# Designing a minibinder against a tunicamycin resistance protein

The target is a tunicamycin resistance protein (partial) from Bacillota.

Target sequence: MIIWINGTFGVGKTETAKILHKRIPNSYLYDPEEVGFLIRKQLPVELCEEDFQDHEEWRMWNYHLLKKITTETEKIVIVPMTLTNEQYYQEIIGRLKKEGIQLHHFTLVAEPQTIIDRLKKRGDEDNKFIVNRIEKM

Starting binder sequence: VEEVEGSIEVPDLDETITYNLYLFDEDNEDGLLMIIEFTDEDGNTAWFVVYRDGDDIVIEELTDENAALYFALSIEVYLEYMQ

The predicted pose of the binder on its target:
Amino acid sequence: MIIWINGTFGVGKTETAKILHKRIPNSYLYDPEEVGFLIRKQLPVELCEEDFQDHEEWRMWNYHLLKKITTETEKIVIVPMTLTNEQYYQEIIGRLKKEGIQLHHFTLVAEPQTIIDRLKKRGDEDNKFIVNRIEKM
Amino acid sequence: VEEVEGSIEVPDLDETITYNLYLFDEDNEDGLLMIIEFTDEDGNTAWFVVYRDGDDIVIEELTDENAALYFALSIEVYLEYMQ
Repeated sequence: MIIWINGTFGVGKTETAKILHKRIPNSYLYDPEEVGFLIRKQLPVELCEEDFQDHEEWRMWNYHLLKKITTETEKIVIVPMTLTNEQYYQEIIGRLKKEGIQLHHFTLVAEPQTIIDRLKKRGDEDNKFIVNRIEKM
Repeated sequence: VEEVEGSIEVPDLDETITYNLYLFDEDNEDGLLMIIEFTDEDGNTAWFVVYRDGDDIVIEELTDENAALYFALSIEVYLEYMQ
């Protein structure tokens, strides 16, 4: 199983993943940026992209390593990484899911209240109860 | 909406966090899955909303400065109840 943790810079993805790794038995903290550092060490500078994710090798190697860990071990793999490009998402996460690997993709949001504003507009009786409790805080 | 109570031990803090969980039907128009109210041993509360957006599971923090712990706890609650 893969727990993928997405979110904007500064939301606490890495810290969340570290806490989760301490709490989940038989978990493995996987850092996709290590593949990026390897690529930058081996490629001549004129071949390096500014963003690790733009390297086909970065996408391909992370896919293969994640597949290997999840198919050859019983580990719960925790992956803190922002991956918002649709093509790159499909080349890694989409492909792993299509091949039957259990993957949960979580996006962490520290911004106020988008869902609460939608609940208020709906006016559903259950929604009103929940919104009233939250607003009394 | 189903309301469930639970608790999680956090040994690193020598603390038990209690929670109230509001579970929503799978066919919810807004994609809403759960709302979680965490309460620490001092009575401080934090609110989190978990909803589905396509293939994505979004966790929104509503109230708190100690977000990384509660984000991690919210993921654990999701895995326990939502599969």

All structures and outcomes described here are computed predictions, and none comes from an experiment.

## The binder's second strand

What does N20R do to the starting design? Computed binding goes up, and the variant becomes the baseline. The binder's N20 has no consistent contact with the target, while the arginine lies near target R133. Two positive charges would ordinarily repel, so the contacts do not explain the gain.

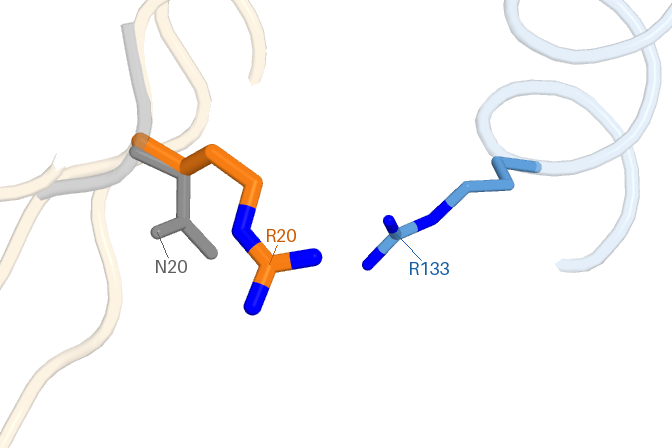
N20R beside target R133, with the old side chain in gray, the new one in orange and the target in blue. Throughout, dashed lines are the polar contacts of just the one model drawn; the text goes by what most predictions agree on, which may be fewer bonds.

What happens when the same position changes again, with R20Y? The modelled interaction gets much stronger, and Y20 is carried forward. The neutral tyrosine only grazes target R133, and elsewhere binder E60 comes to rest against target Q113. Removing a positive charge near R133 may contribute, but so light a contact leaves the size of the gain unexplained.

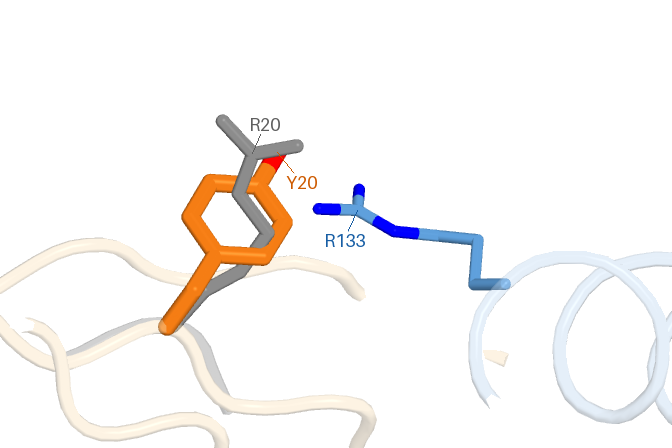
R20Y, shown with target R133.

How does Y22V fare, further along the strand? It scores far below the baseline. The binder's Y22 lies against target I130 and R133 and hydrogen-bonds to R133, whereas valine keeps only the I130 contact. A backbone hydrogen bond between binder E9 and target R23 also disappears, as does the salt bridge from binder D12 to target K22. The short, nonpolar valine probably lacks both the reach and the hydroxyl needed to engage R133.

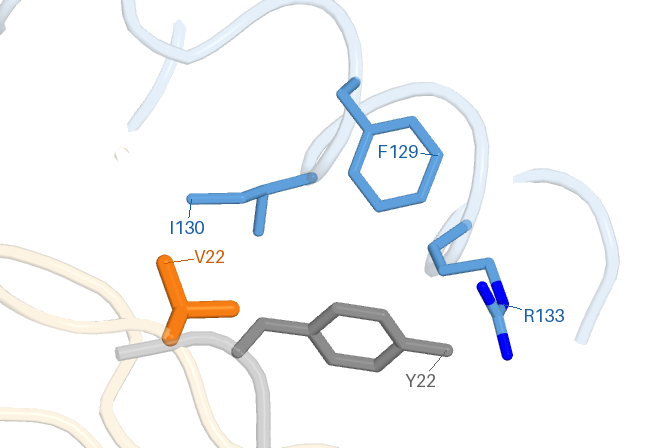
Y22V, shown with target F129, I130 and R133.

## The binder's helix at target R23

What is the effect of reversing a charge with E76R? The substitution is predicted to be very harmful. Binder E76 packs against target L20 and R23 and forms a salt bridge with R23. Arginine keeps the packing but replaces that attraction with like charges, a likely source of the loss. Binder L73 also loses its contact with R23 and binder E60 leaves target Q113, although binder L62 gains target I116.

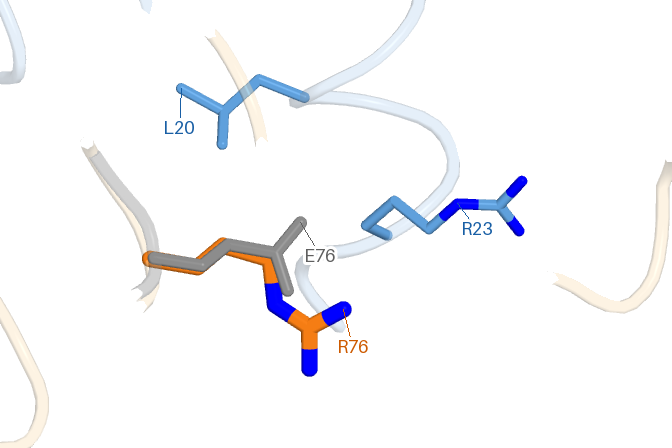
E76R, shown with target L20 and R23.

What about E76D, which shortens the side chain and keeps its charge? Computed binding goes down sharply. Aspartate still pairs with target R23 but no longer reaches target L20. The binder shifts, and its E9, D12 and Y22 lose their polar links to target R23, K22 and R133, respectively. Together, the two substitutions suggest that this position needs both the charge and the length of glutamate.

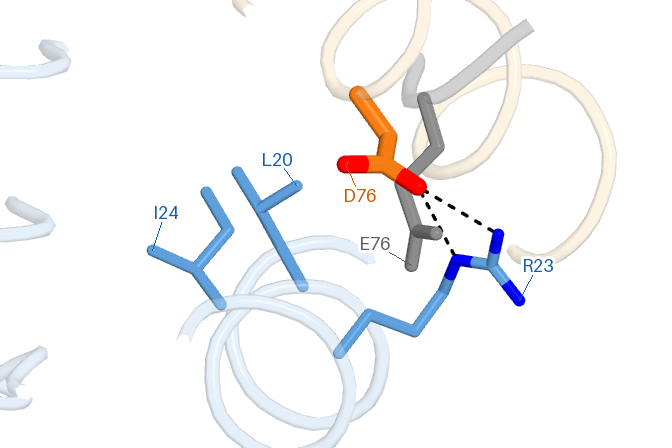
E76D, shown with target L20, R23 and I24.

## Binder loops and the helix face

How does T63V affect the loop after the binder's fifth strand? By the score, the variant is far inferior to the baseline. Threonine only brushes target M137, while valine packs against it, and binder E60 loses target Q113. Added nonpolar contact would usually seem favorable, so the contacts offer little explanation. The threonine hydroxyl may matter to the loop itself.

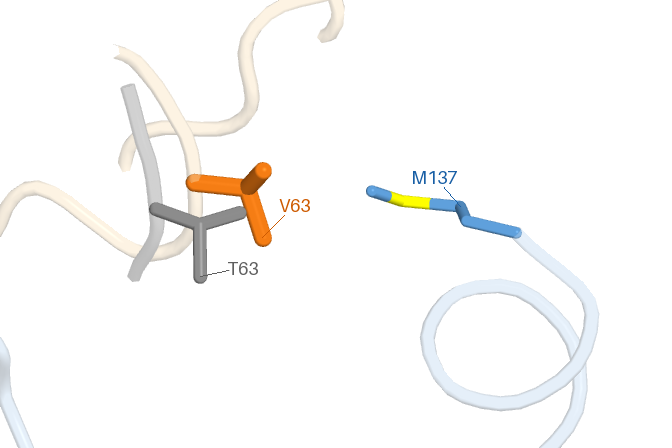
T63V, shown with target M137.

What does D30K do in the loop facing target R122? The modelled interaction gets much weaker. Binder D30 lies against R122 and forms a salt bridge with it, but lysine finds no lasting partner. Binder E9, D12 and E60 also lose their contacts with target R23, K22 and Q113. A long, positive side chain may fit poorly here, though the trial cannot separate length from charge.

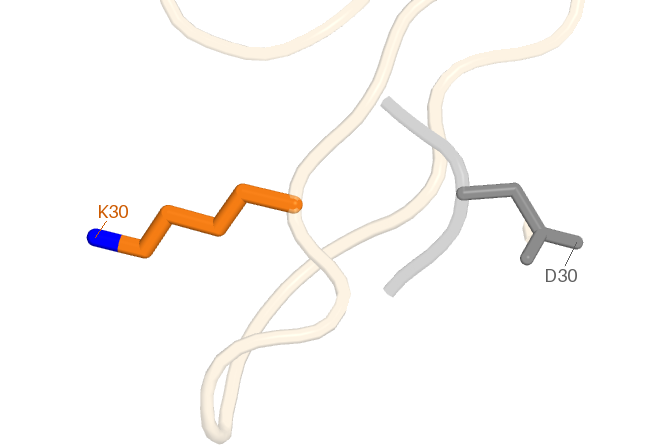
D30K, with the old binder laid onto the new pose and no target residue near enough to draw.

What follows from enlarging an aromatic ring on the helix with F71W? The variant scores far below the baseline. Binder F71 nestles against target V11, T16 and L108. With tryptophan, the binder cannot be placed reliably on the target, so its new contacts are unknown. The larger ring plausibly overfills the space that phenylalanine occupies.

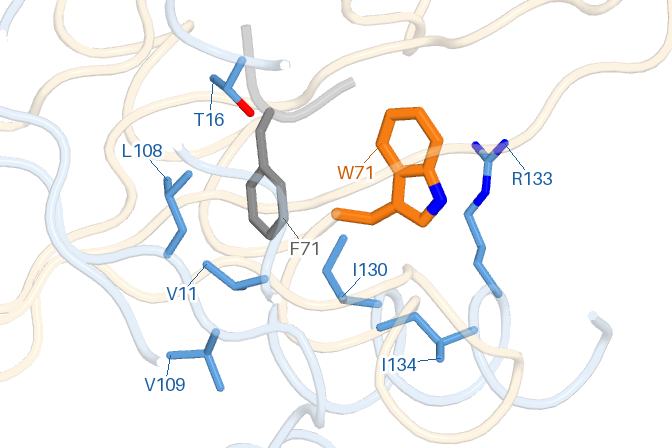
The F71W variant laid onto the earlier design's pose, with target V11, T16, L108, V109, I130, R133 and I134.

Back in the loop, how does D30E compare with the baseline? It is predicted to be strongly harmful. Despite its negative charge, glutamate keeps neither the packing nor the salt bridge with target R122. The binder moves, its E9 and D12 links break, and its I35 leaves target I130. Since lysine and glutamate carry opposite charges, their extra length is the more likely shared problem.

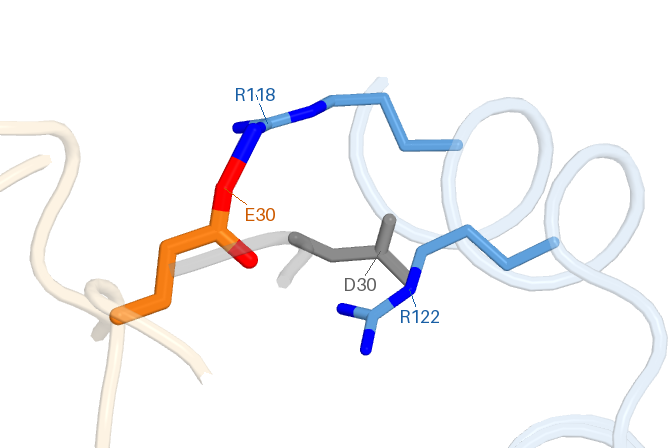
D30E, with the old binder laid onto the new pose and target R118 and R122 drawn.

## The strand pairing

What comes of trimming a side chain on the binder's fifth strand with E61A? Computed binding goes up, and A61 joins Y20 in the baseline. Both glutamate and alanine make a backbone hydrogen bond with target V109, which requires no particular side chain. Binder E60 loses target Q113, so that contact is evidently dispensable. No new contact accounts for the gain, though shedding a charge with no partner on the target may help.

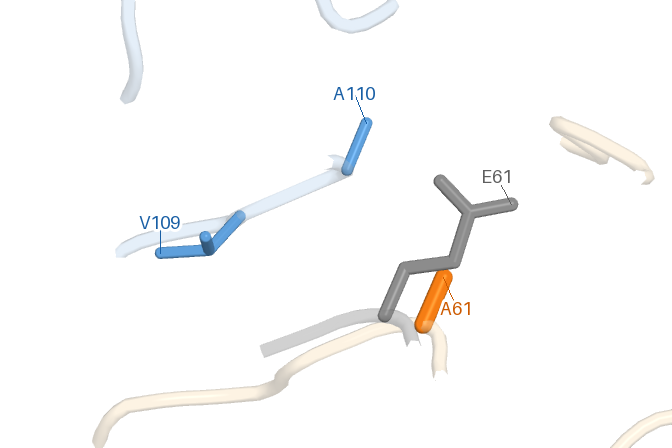
E61A, shown with target V109 and A110.

How does I59W fare on the same strand? It is far inferior by the score. Like the binder's isoleucine, tryptophan packs against target F106 and L108 and keeps the backbone hydrogen bonds to target T107 and V109. Elsewhere, binder L32 gains target I115 while binder E76 loses target L20. The bulky ring may disturb the fit of the binder's helix, although the local contacts show no obvious cause.

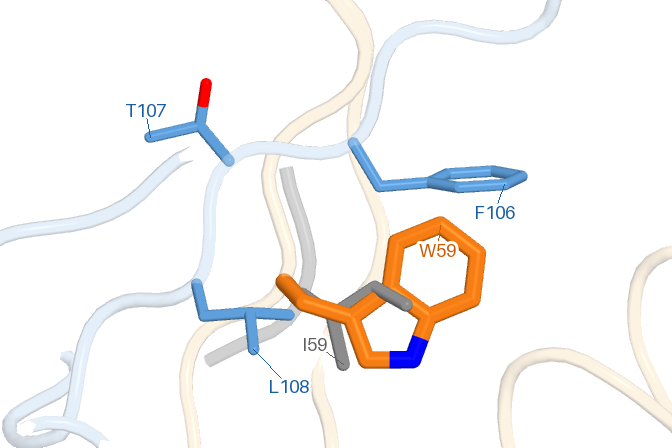
I59W, shown with target F106, T107 and L108.

## Around target R133 and R122

With A61 in place, what does Y20R do? It scores about level with the baseline, which keeps Y20. Tyrosine has no persistent target contact in this baseline, and arginine again sits near the like charge of target R133. Binder V1 gains target D126, while binder Y22 and L62 lose target F129 and P112. The large earlier advantage of tyrosine does not recur, so it seems to depend on the rest of the design, and repulsion alone cannot explain it.

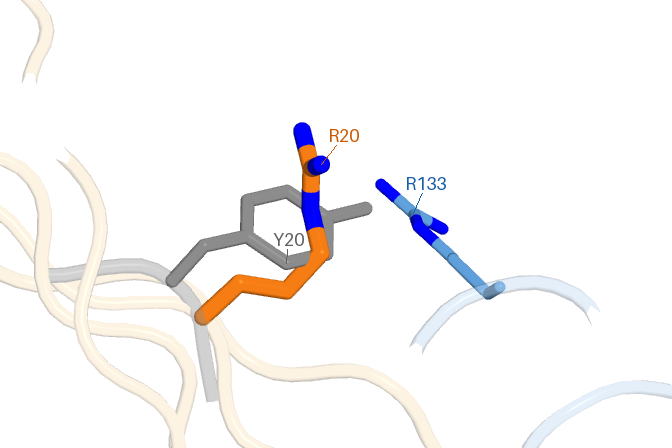
Y20R, shown with target R133.

What is the result of putting proline in the binder's loop with E29P? The substitution is predicted to be harmless, but it brings no gain and is not kept. The salt bridge from binder E29 to target R122 gives way to a glancing contact. That bridge apparently adds little, perhaps because neighboring binder D30 also pairs with R122.

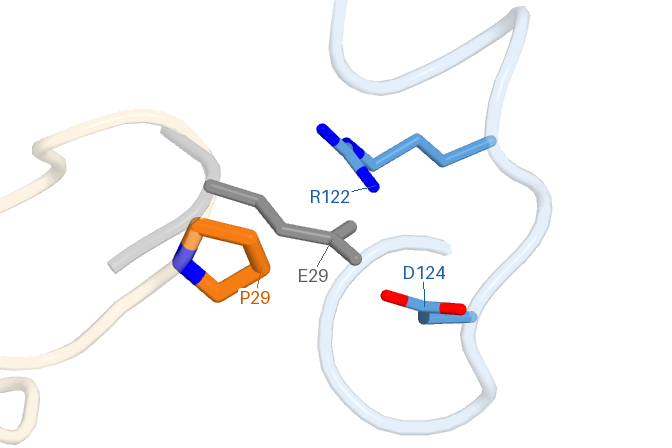
E29P, shown with target R122 and D124.

And what does D30A do next door? Computed binding is essentially unchanged, so D30 stays. In this baseline, the binder's aspartate packs against target L119 and R122, forms a salt bridge with R122 and hydrogen-bonds to target N127. Alanine only skims target R118, L119 and R122. Shortness therefore seems to matter more than charge here, with the caution that lysine and glutamate were tried before E61A.

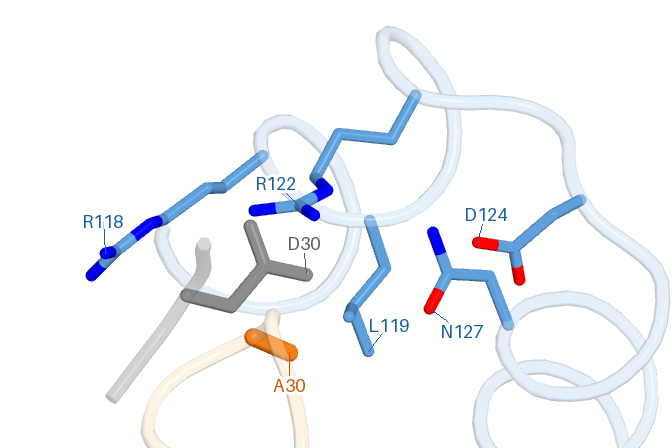
D30A, shown with target R118, L119, R122, D124 and N127.

## Near target H105 and R23

How does D56S affect the binder's fifth strand? The modelled interaction stays about as strong, and the baseline is retained. Serine preserves the aspartate's hydrogen bonds to target H105 and T107, and it adds packing and a hydrogen bond to the H105 backbone. Binder L62 loses target P112. A small polar side chain appears sufficient, with or without charge.

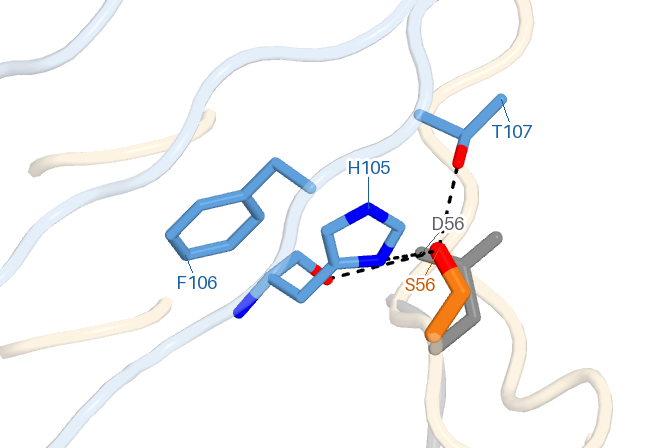
D56S, shown with target H105, F106 and T107.

What does I8F do on the binder's first strand? It scores much the same as the baseline and is not adopted. Isoleucine is only just in contact with target R23, whereas phenylalanine packs against it. Binder L79 meanwhile loses target I3, so the two changes may offset each other, or both may be minor.

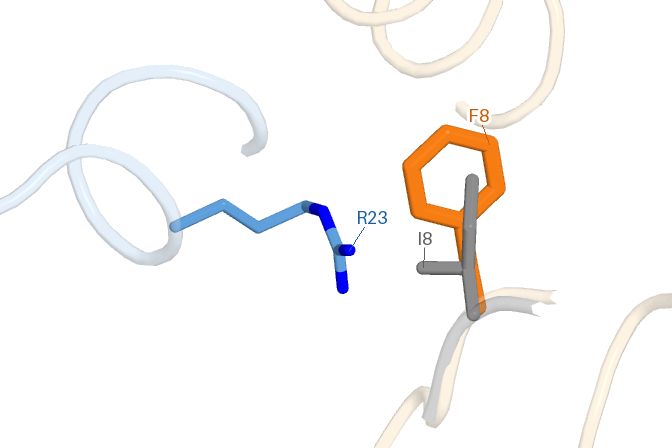
I8F, shown with target R23.

## What the target wants from a binder

The best design carries N20Y and E61A. It scores far above the starting design, and its interface is predicted with confidence.

Final binder sequence: VEEVEGSIEVPDLDETITYYLYLFDEDNEDGLLMIIEFTDEDGNTAWFVVYRDGDDIVIEALTDENAALYFALSIEVYLEYMQ

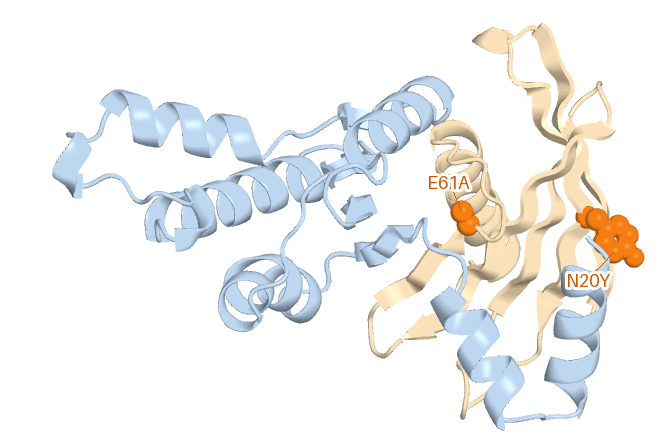
The final complex, with the target in pale blue, the binder in pale orange and the side chains that differ from the start as orange spheres.

The predictions favor a binder whose I57, I59 and A61 pair by their backbones with target H105, T107 and V109. Beside this strand, the binder's helix presents nonpolar side chains: F71 meets target V11, T16 and L108, while A72 and I75 cover target L20. Binder F24, I35, W47, V49 and Y51 cover the patch around target I115, I130 and M137. Many of these positions were never varied, so their roles are inferred from the modelled contacts alone.

Among the binder positions tested, the predictions favor glutamate at 76 for target R23 and L20, and tyrosine at 22 for target R133. They also favor isoleucine at 59, phenylalanine at 71, threonine at 63, alanine at 61 and a short side chain at 30. Tyrosine and arginine both serve at 20 once A61 is present, and positions 8, 29 and 56 tolerate the alternatives tried.

The predictions argue against tryptophan at 59 or 71, valine at 22 or 63, lysine or glutamate at 30, and a shorter or oppositely charged side chain at 76. On this target, neither added packing nor a conserved charge is enough to guarantee better computed binding.